# Designing a nanobody against Streptococcus HF992_08010

The target is the UPF0342 protein HF992_08010 from Streptococcus.

Target sequence: MSENIYDLANHLERAIRKLPEYEAVASAKKEIEQNPEAATLFKEYTDFQAELQGLMQTGQLPSQDLQDRMKELSQRLEANAIVSNYLVKQQQLSVYLSDIERIVFKPLQDLI

Starting nanobody, numbered sequentially along the chain: EVQLVESGGGLVQAGGSLRLSCVASGIKYPLYFLAWYRQPPGNERDWVATIYKKSTNYADSVKGRFTVSRDNAKNTLYLQMNSLEPEDTATYYCWDFSNDIWGQGTLVTVSS

Structure prediction before any mutation:
């Protein structure tokens, strides 16, 4: 039976959602949403990530002020167990997804 | 505690290639703003390349010759250096922006 490549991609997407690593991140995110202090800190973290991403797109290096802000934020992230747990779980899922991405892109890498 | 260890330096003829590695341990957050710097003999450290998430940026002097990449599963940052020139002679350092941590450096000497 022929398989539509988009059907296979949708099967992969559903399989990813069933991973214990995915479920761990989803649970940790829900904990953040239920805790106002964690939710506020998480918003600061995501806003800061957007700022860093924007800086990389312009090709500019981070200023000393930006580095100081990141250091202060990192200390607050480390001190909040709910947000820290999310970040650890998100990192674990990210590593897993990087392995899958490498497999998916292998055919292209073979042609370069 | 984050630690960075560079390796892969050495003596190479002009026009040659080297691949440097920076192995990271103790990374706590997915704020992977990592960079390569180099310090030519008797000079200040100069920025070489930066990677944040999947975004990369390069100093003009190395653009097209150097490629930064990372392997999240191994917590390793790479610098592929091609078409090396004597002015690329320097101690190369890996830097973690988030923690303001430097590695010990690895010496690259490019001879004519």
């Amino acid at each position: 039976m022929s398989e539509n490549i988009y059907d296979l991609a949708n099967h992969l997407e559903r399989a990813i959602r069933k991973l214990p690593e995915y479920e761990a991140v989803a649970s940790a995110k829900k904990e953040i949403e239920q805790n106002p202090e964690a939710a506020t800190l998480f918003k600061e973290y995501t806003d800061f990530q957007a700022e860093l991403q924007g800086l990389m797109q312009t090709g500019q290096l981070p200023s000393q002020d930006l580095q100081d802000r990141m250091k202060e934020l990192s200390q607050r992230l480390e001190a909040n167990a709910i947000v820290s747990n999310y970040l650890v779980k998100q990192q674990q899922l990210s590593v897993y997804l990087s392995d899958i991405e490498r497999i998916v892109f292998k055919p292209l890498q073979d042609l370069i | 505690e984050v630690q960075l260890v560079e390796s892969g330096g050495g003596l190479v003829q002009a026009g040659g290639s080297l691949r440097l590695s920076c192995v990271a341990s103790g990374i706590k957050y997915p704020l992977y703003f990592l960079a390569w710097y180099r310090q030519p003999p008797g000079n200040e450290r100069d920025w070489v390349a930066t990677i944040y998430k999947k975004s990369t940026n390069y100093a003009d002097s190395v653009k097209g010759r150097f490629t930064v990449s990372r392997d999240n599963a191994k917590n390793t940052l790479y610098l592929q250096m091609n078409s090396l020139e004597p002015e690329d002679t320097a101690t190369y350092y890996c830097w973690d922006f988030s923690n303001d941590i430097w590695g010990q450096g690895t010496l690259v000497t490019v001879s004519s």

All structures and binding outcomes here come from computation rather than measurement.

## CDR3 and CDR1 along the target's helices

Trial 1. True or false: changing the starting binder's phenylalanine 97 to asparagine strengthens binding?

Prediction: False; modelled binding weakens, and the starting design remains the template. In CDR3, Phe97 rests against the target's Pro62, Leu66, Gln67 and Met70. Asparagine keeps only Met70, and is probably too small and polar for this largely hydrophobic patch.

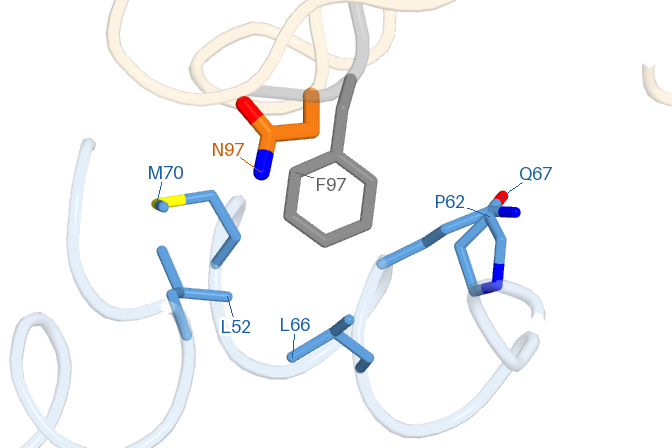
Phenylalanine 97 to asparagine, with the old side chain gray, the new one orange and target residues including Pro62, Leu66 and Met70 blue. These views use one predicted model apiece and draw its polar contacts as dashes; a bond that most other predictions lack is treated as absent in the text.

Trial 2. Should I expect proline 30 to aspartate, together with phenylalanine 97 to glutamate, to leave binding intact or change it?

Prediction: Change it, much for the worse, with no reliable bound arrangement modelled. The template's Pro30, in CDR1, touches target Leu87. Both substitutions bring charge to nonpolar contacts, which is probably costly, but their effects cannot be separated.

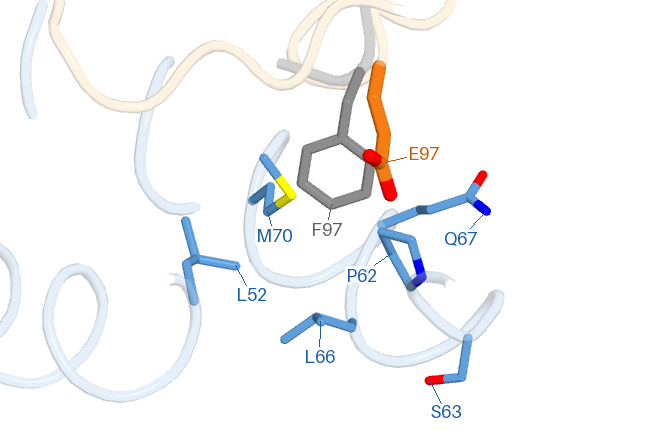
Phenylalanine 97 to glutamate, near target Leu52, Pro62 and Met70.

## CDR2 beside target Met56

Trial 3. With tyrosine 52 to methionine, does the binder become less sticky?

Prediction: Yes, it is expected to be less sticky. Methionine keeps the tyrosine's contacts with target Leu52, Gln53 and Met56 and adds Gln49, so the contacts alone do not explain the loss. A flat ring may suit this surface better than a flexible chain.

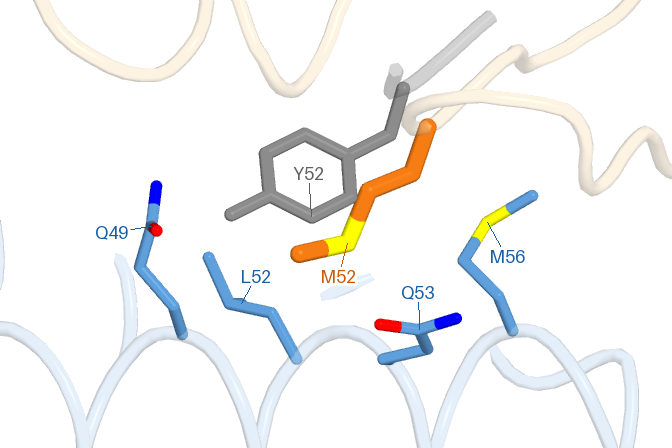
Tyrosine 52 to methionine, beside target Gln49, Leu52, Gln53 and Met56.

Trial 4. Does tyrosine 52 to phenylalanine tend to improve or spoil binding?

Prediction: It seems to do neither, and the template keeps tyrosine. Phenylalanine touches the same target residues as methionine does, suggesting that the ring matters here and the hydroxyl adds little.

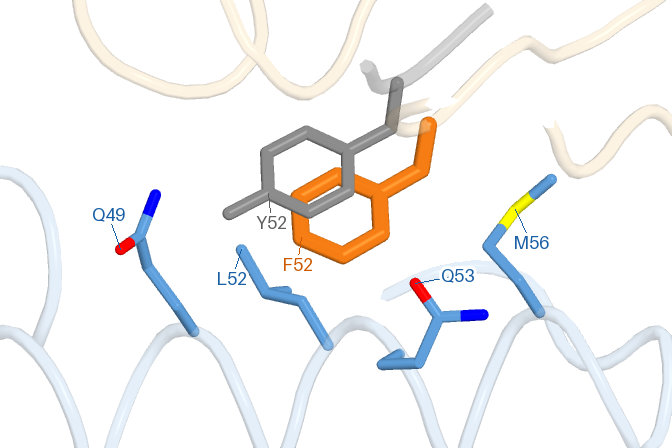
Tyrosine 52 to phenylalanine, beside target Gln49, Leu52, Gln53 and Met56.

Trial 5. True or false: tyrosine 52 to tryptophan strengthens binding?

Prediction: False; predicted binding falls sharply, and the binder can no longer be placed with confidence. The double ring may be too bulky where tyrosine fits against target Leu52, Gln53 and Met56.

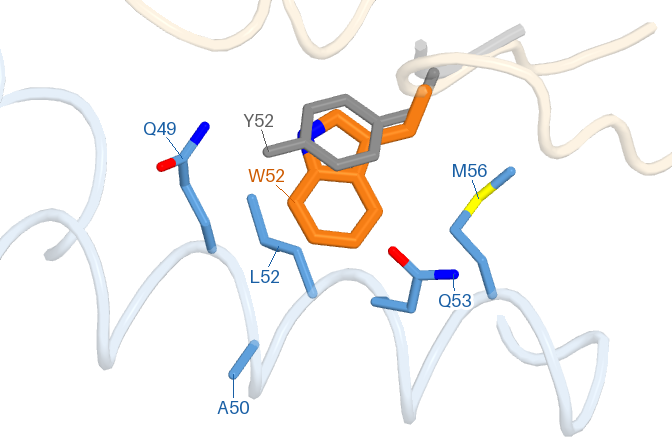
Tyrosine 52 to tryptophan, near target Gln49, Ala50, Gln53 and Met56.

## Contacts across the binding loops

Trial 6. Should I expect tyrosine 29 to glutamine to leave binding intact or change it?

Prediction: Leave it about intact, so the template stands. In CDR1, Tyr29 lies against target Glu78 and Leu87, whereas glutamine hydrogen-bonds to target Ser74. The binder's Phe97 backbone also gains a bond to target Gln67, and these gains may offset the lost packing.

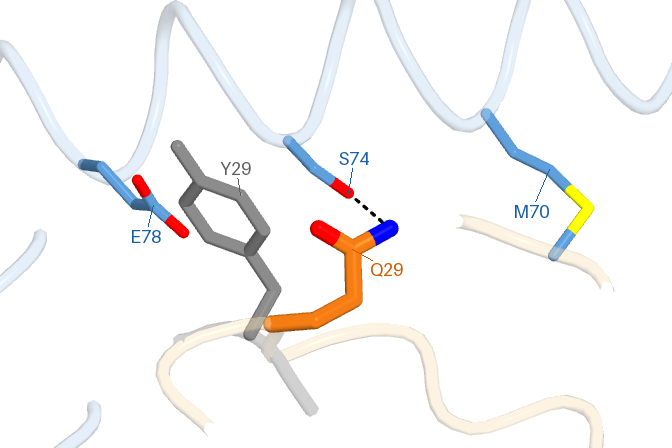
Tyrosine 29 to glutamine, with the old binder overlaid on the new pose near target Met70, Ser74 and Glu78.

Trial 7. With phenylalanine 97 to lysine, does the binder lose some of its grip?

Prediction: Yes, it is predicted to lose a great deal, and no convincing complex forms. Lysine probably brings an unwelcome charge to the patch around target Pro62, Leu66 and Met70, which the ring covers in the template.

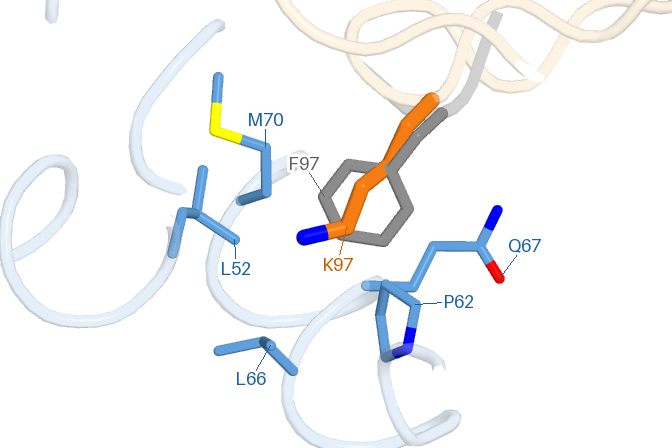
Phenylalanine 97 to lysine, overlaid on the earlier design's pose near target Pro62, Leu66 and Met70.

Trial 8. Is asparagine 57 to phenylalanine likely to improve or spoil binding?

Prediction: It is likely to spoil it badly, leaving the binder's placement uncertain. In CDR2, Asn57 hydrogen-bonds to the backbone of Gly59 in a target loop. Phenylalanine's side chain cannot make that bond and may crowd the loop.

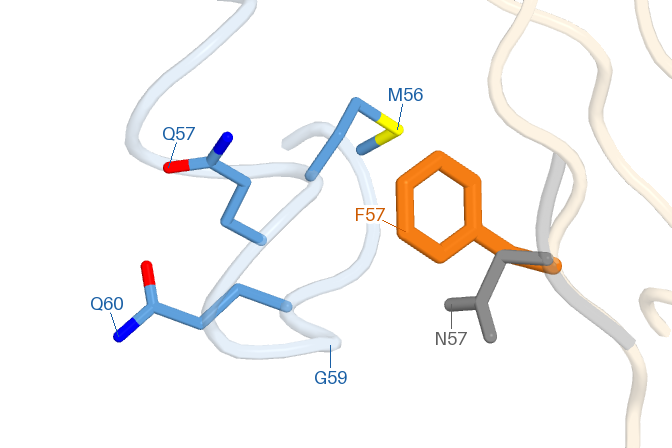
Asparagine 57 to phenylalanine, beside target Met56, Gln57, Gly59 and Gln60.

Trial 9. True or false: proline 30 to tyrosine plus serine 55 to tyrosine strengthens binding?

Prediction: False; computed binding is essentially unchanged, and neither is kept. Binder position 30 gives up target Leu87 and only grazes Ser74. In CDR2, Tyr55 preserves serine's hydrogen bond to target Gln53 and contact with Met56, while also reaching Gln57. A loss and a gain may be cancelling.

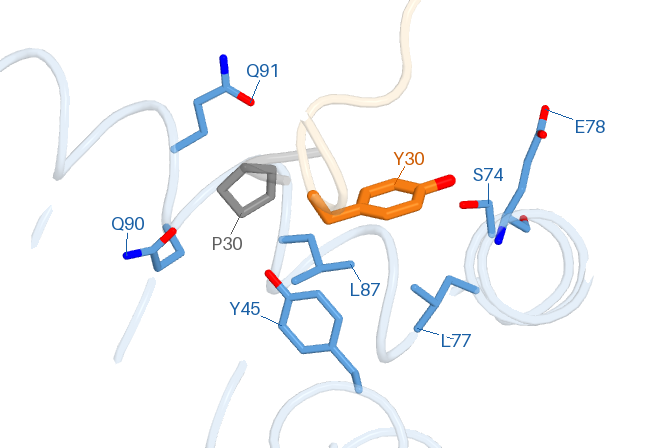
Proline 30 to tyrosine, near target Ser74, Leu87 and Gln91.

## Around target Tyr45, Glu78 and Met70

Trial 10. Should I expect tyrosine 32 to aspartate, with asparagine 99 to arginine, to preserve binding or change it?

Prediction: Change it, for the better, and both substitutions enter the template. In CDR1, Tyr32 only brushes target Gln91, while Asp32 hydrogen-bonds to target Tyr45. In CDR3, Asn99 has no steady partner, while Arg99 forms a salt bridge with target Glu78. Elsewhere, the binder's Asn72 backbone bonds to target Gln91, its Asn57 shifts from target Gly59 to Met56, and its Ser55 loses the bond to target Gln53. Giving underused positions polar partners plausibly helps, though neither substitution can be credited alone.

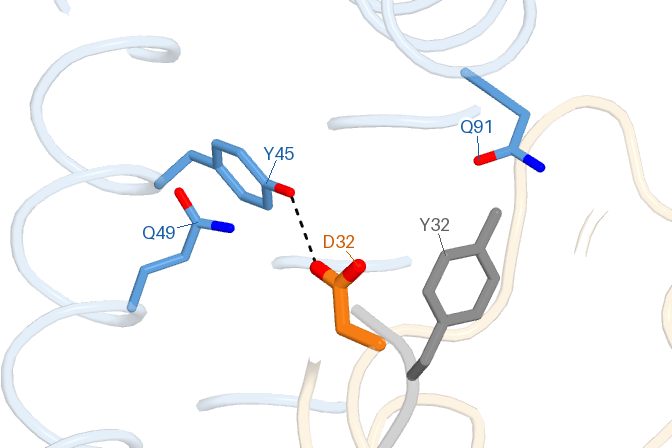
Tyrosine 32 to aspartate, near target Tyr45, Gln49 and Gln91.

Trial 11. With tyrosine 29 to phenylalanine, does this new template become less sticky?

Prediction: No, it is modelled as about equally sticky, and tyrosine stays. Phenylalanine adds target Leu77, Ser84 and Val88 to the contacts with Glu78 and Leu87, but the binder's Asp32 loses its bond to target Tyr45. Broader packing need not bring a net gain.

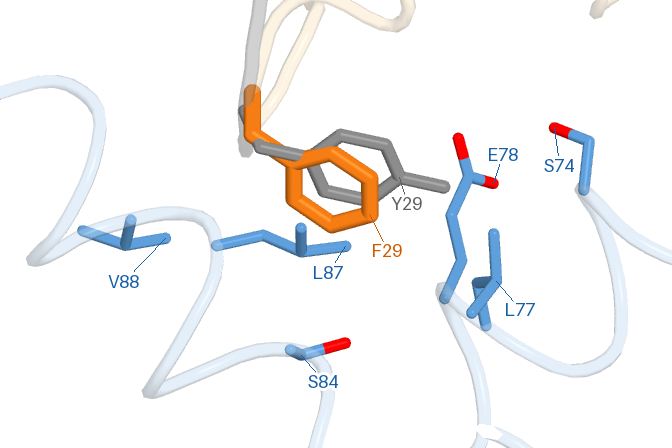
Tyrosine 29 to phenylalanine, among target Leu77, Glu78, Ser84, Leu87 and Val88.

Trial 12. Does serine 98 to lysine tend to help or harm binding?

Prediction: It tends to harm predicted binding. Either residue touches target Met70, but with lysine the binder's Arg99 loses its salt bridge to target Glu78, and the bond from binder Asn72 to target Gln91 also goes. A second positive charge in CDR3 may displace the neighbouring arginine.

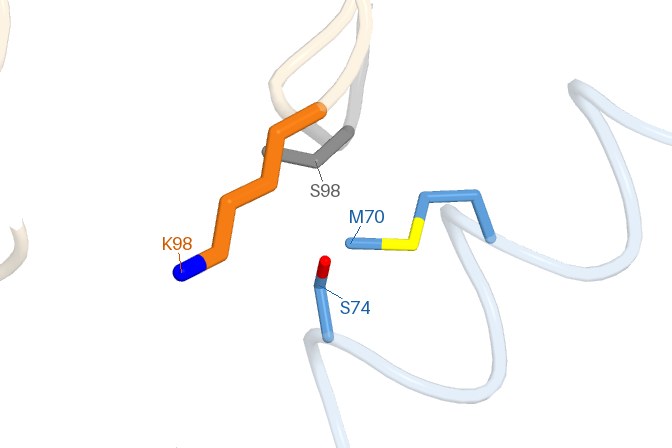
Serine 98 to lysine, beside target Met70 and Ser74.

## CDR1 and its neighbouring loops

Trial 13. True or false: phenylalanine 33 to isoleucine plus asparagine 57 to threonine strengthens binding?

Prediction: False; computed binding gets weaker. In CDR1, Ile33 still meets target Leu52 and Met56 but loses Pro62. The binder's Thr57 touches target Gly59 and lacks asparagine's hydrogen bond to the target's Met56 backbone. Either loss could be responsible.

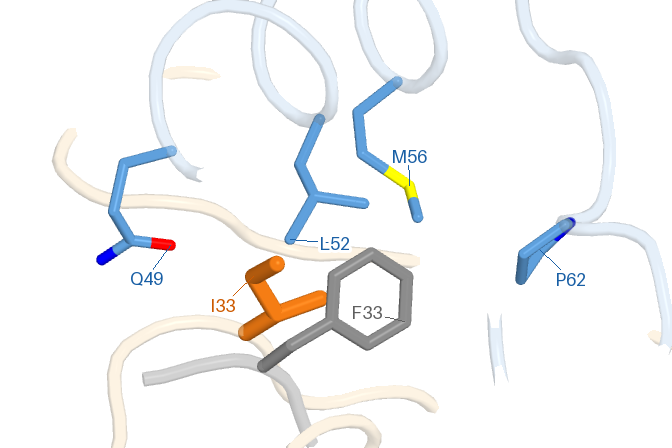
Phenylalanine 33 to isoleucine, near target Leu52, Met56 and Pro62.

Trial 14. Should I expect tyrosine 29 to threonine to leave binding as it is or change it?

Prediction: Change it, for the better, and Thr29 joins the template. Threonine keeps contact with target Glu78 and Leu87, adds Ser84 and hydrogen-bonds to Glu78. Its short side chain seems to place a hydroxyl well without sacrificing packing. The binder's Ser55 also regains its bond to target Gln53, although Asp32 loses its bond to target Tyr45.

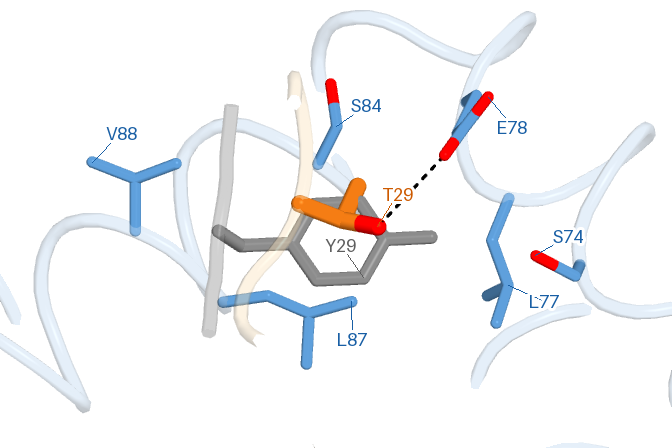
Tyrosine 29 to threonine, beside target Glu78, Ser84 and Leu87.

Trial 15. With proline 30 to methionine and aspartate 100 to glycine, does the binder become less sticky?

Prediction: Yes, it is expected to be far less sticky. The template's Pro30 now lies against target Leu87, Val88 and Gln91; methionine keeps only Gln91, adding a backbone hydrogen bond to it. In CDR3, glycine gives up aspartate's contact with target Lys71. Both substitutions could also loosen their loops, and their shares of the loss are unknown.

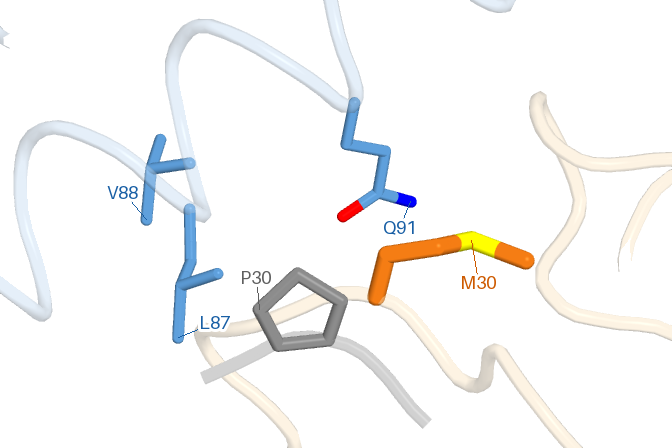
Proline 30 to methionine, beside target Leu87, Val88 and Gln91.

## The patches at target Met70 and Leu87

Trial 16. Does phenylalanine 97 to methionine tend to improve or spoil binding?

Prediction: It tends to improve modelled binding, and Met97 is carried forward. It retains the ring's contacts with target Leu52, Pro62, Gln67 and Met70 but drops Leu66. The binder's Asp32 gains contact with target Met70, while its Phe33 leaves target Leu52 and its Tyr52 loses hydrogen bonds to target Gln49. These contacts do not clearly explain the gain; a flexible nonpolar chain may simply fit more comfortably.

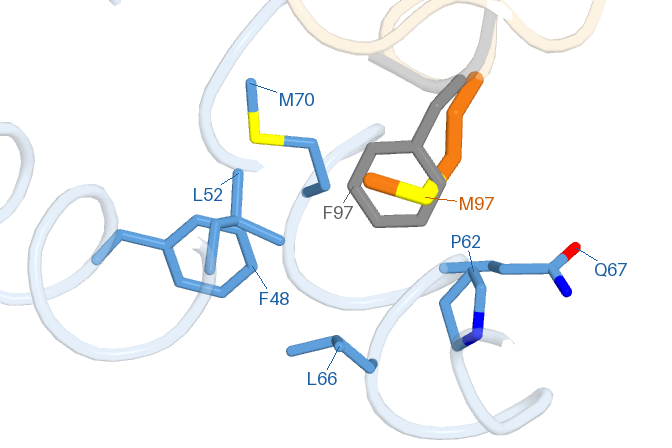
Phenylalanine 97 to methionine, among target Leu52, Pro62, Leu66, Gln67 and Met70.

Trial 17. True or false: changing threonine 29 to tyrosine strengthens binding now that Met97 is present?

Prediction: False; predicted binding weakens, so threonine stays. Tyrosine still touches target Glu78 and Leu87 but forfeits the Glu78 hydrogen bond and the Ser84 contact, supporting the idea that these give threonine its advantage.

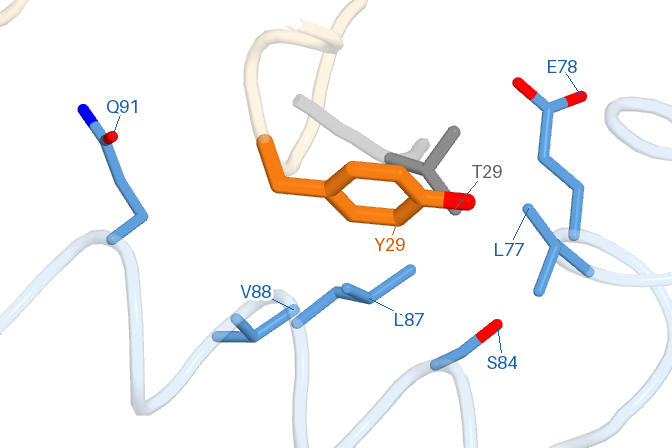
Threonine 29 to tyrosine, beside target Glu78, Ser84 and Leu87.

Trial 18. Should I expect proline 30 to isoleucine to leave binding intact or change it?

Prediction: Change it, for the worse. Isoleucine keeps target Leu87 but trades Val88 and Gln91 for Leu77 and Glu78. Although the binder's Leu31 gains packing, its Thr29 loses hold of target Glu78 and Ser84. Proline may keep CDR1 in a shape that serves the adjacent threonine.

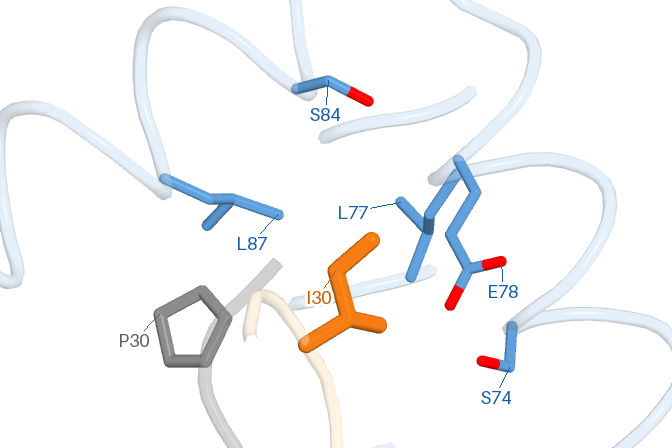
Proline 30 to isoleucine, with the old binder overlaid on the new pose near target Leu77, Glu78 and Leu87.

## The whole interface

The best design is the template from trial 16, predicted to bind far better than the start. It carries tyrosine 29 to threonine, tyrosine 32 to aspartate, phenylalanine 97 to methionine and asparagine 99 to arginine.

Final sequence: EVQLVESGGGLVQAGGSLRLSCVASGIKTPLDFLAWYRQPPGNERDWVATIYKKSTNYADSVKGRFTVSRDNAKNTLYLQMNSLEPEDTATYYCWDMSRDIWGQGTLVTVSS

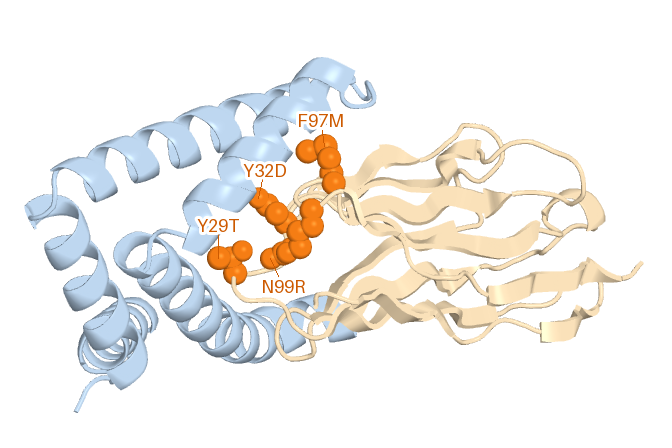
The final complex, with the target pale blue, the binder pale orange and the side chains that differ from the start as orange spheres.

The predictions favor a sizeable nonpolar side chain at binder position 97, with methionine the best tried, against target Leu52, Pro62 and Met70. At binder position 52 they favor a single aromatic ring, tyrosine or phenylalanine, beside target Met56. In CDR1 they favor Thr29, hydrogen-bonded to target Glu78, next to Pro30 on target Leu87, Val88 and Gln91. The binder's Asp32 and Arg99 are favored as a pair; the arginine's salt bridge to target Glu78 persists in the final model, while the aspartate's bond to target Tyr45 does not. The predictions also support keeping the binder's Asn57, which bonds to the target backbone, and, less certainly, its Phe33 and Asp100, which are changed only alongside other residues.

They disfavor asparagine or a charge at binder position 97, methionine or tryptophan at 52, phenylalanine at 57, lysine at 98 beside Arg99, and isoleucine in place of Pro30. Throughout, predicted binding appears to depend more on a side chain's shape and polarity than on how much of the target it touches.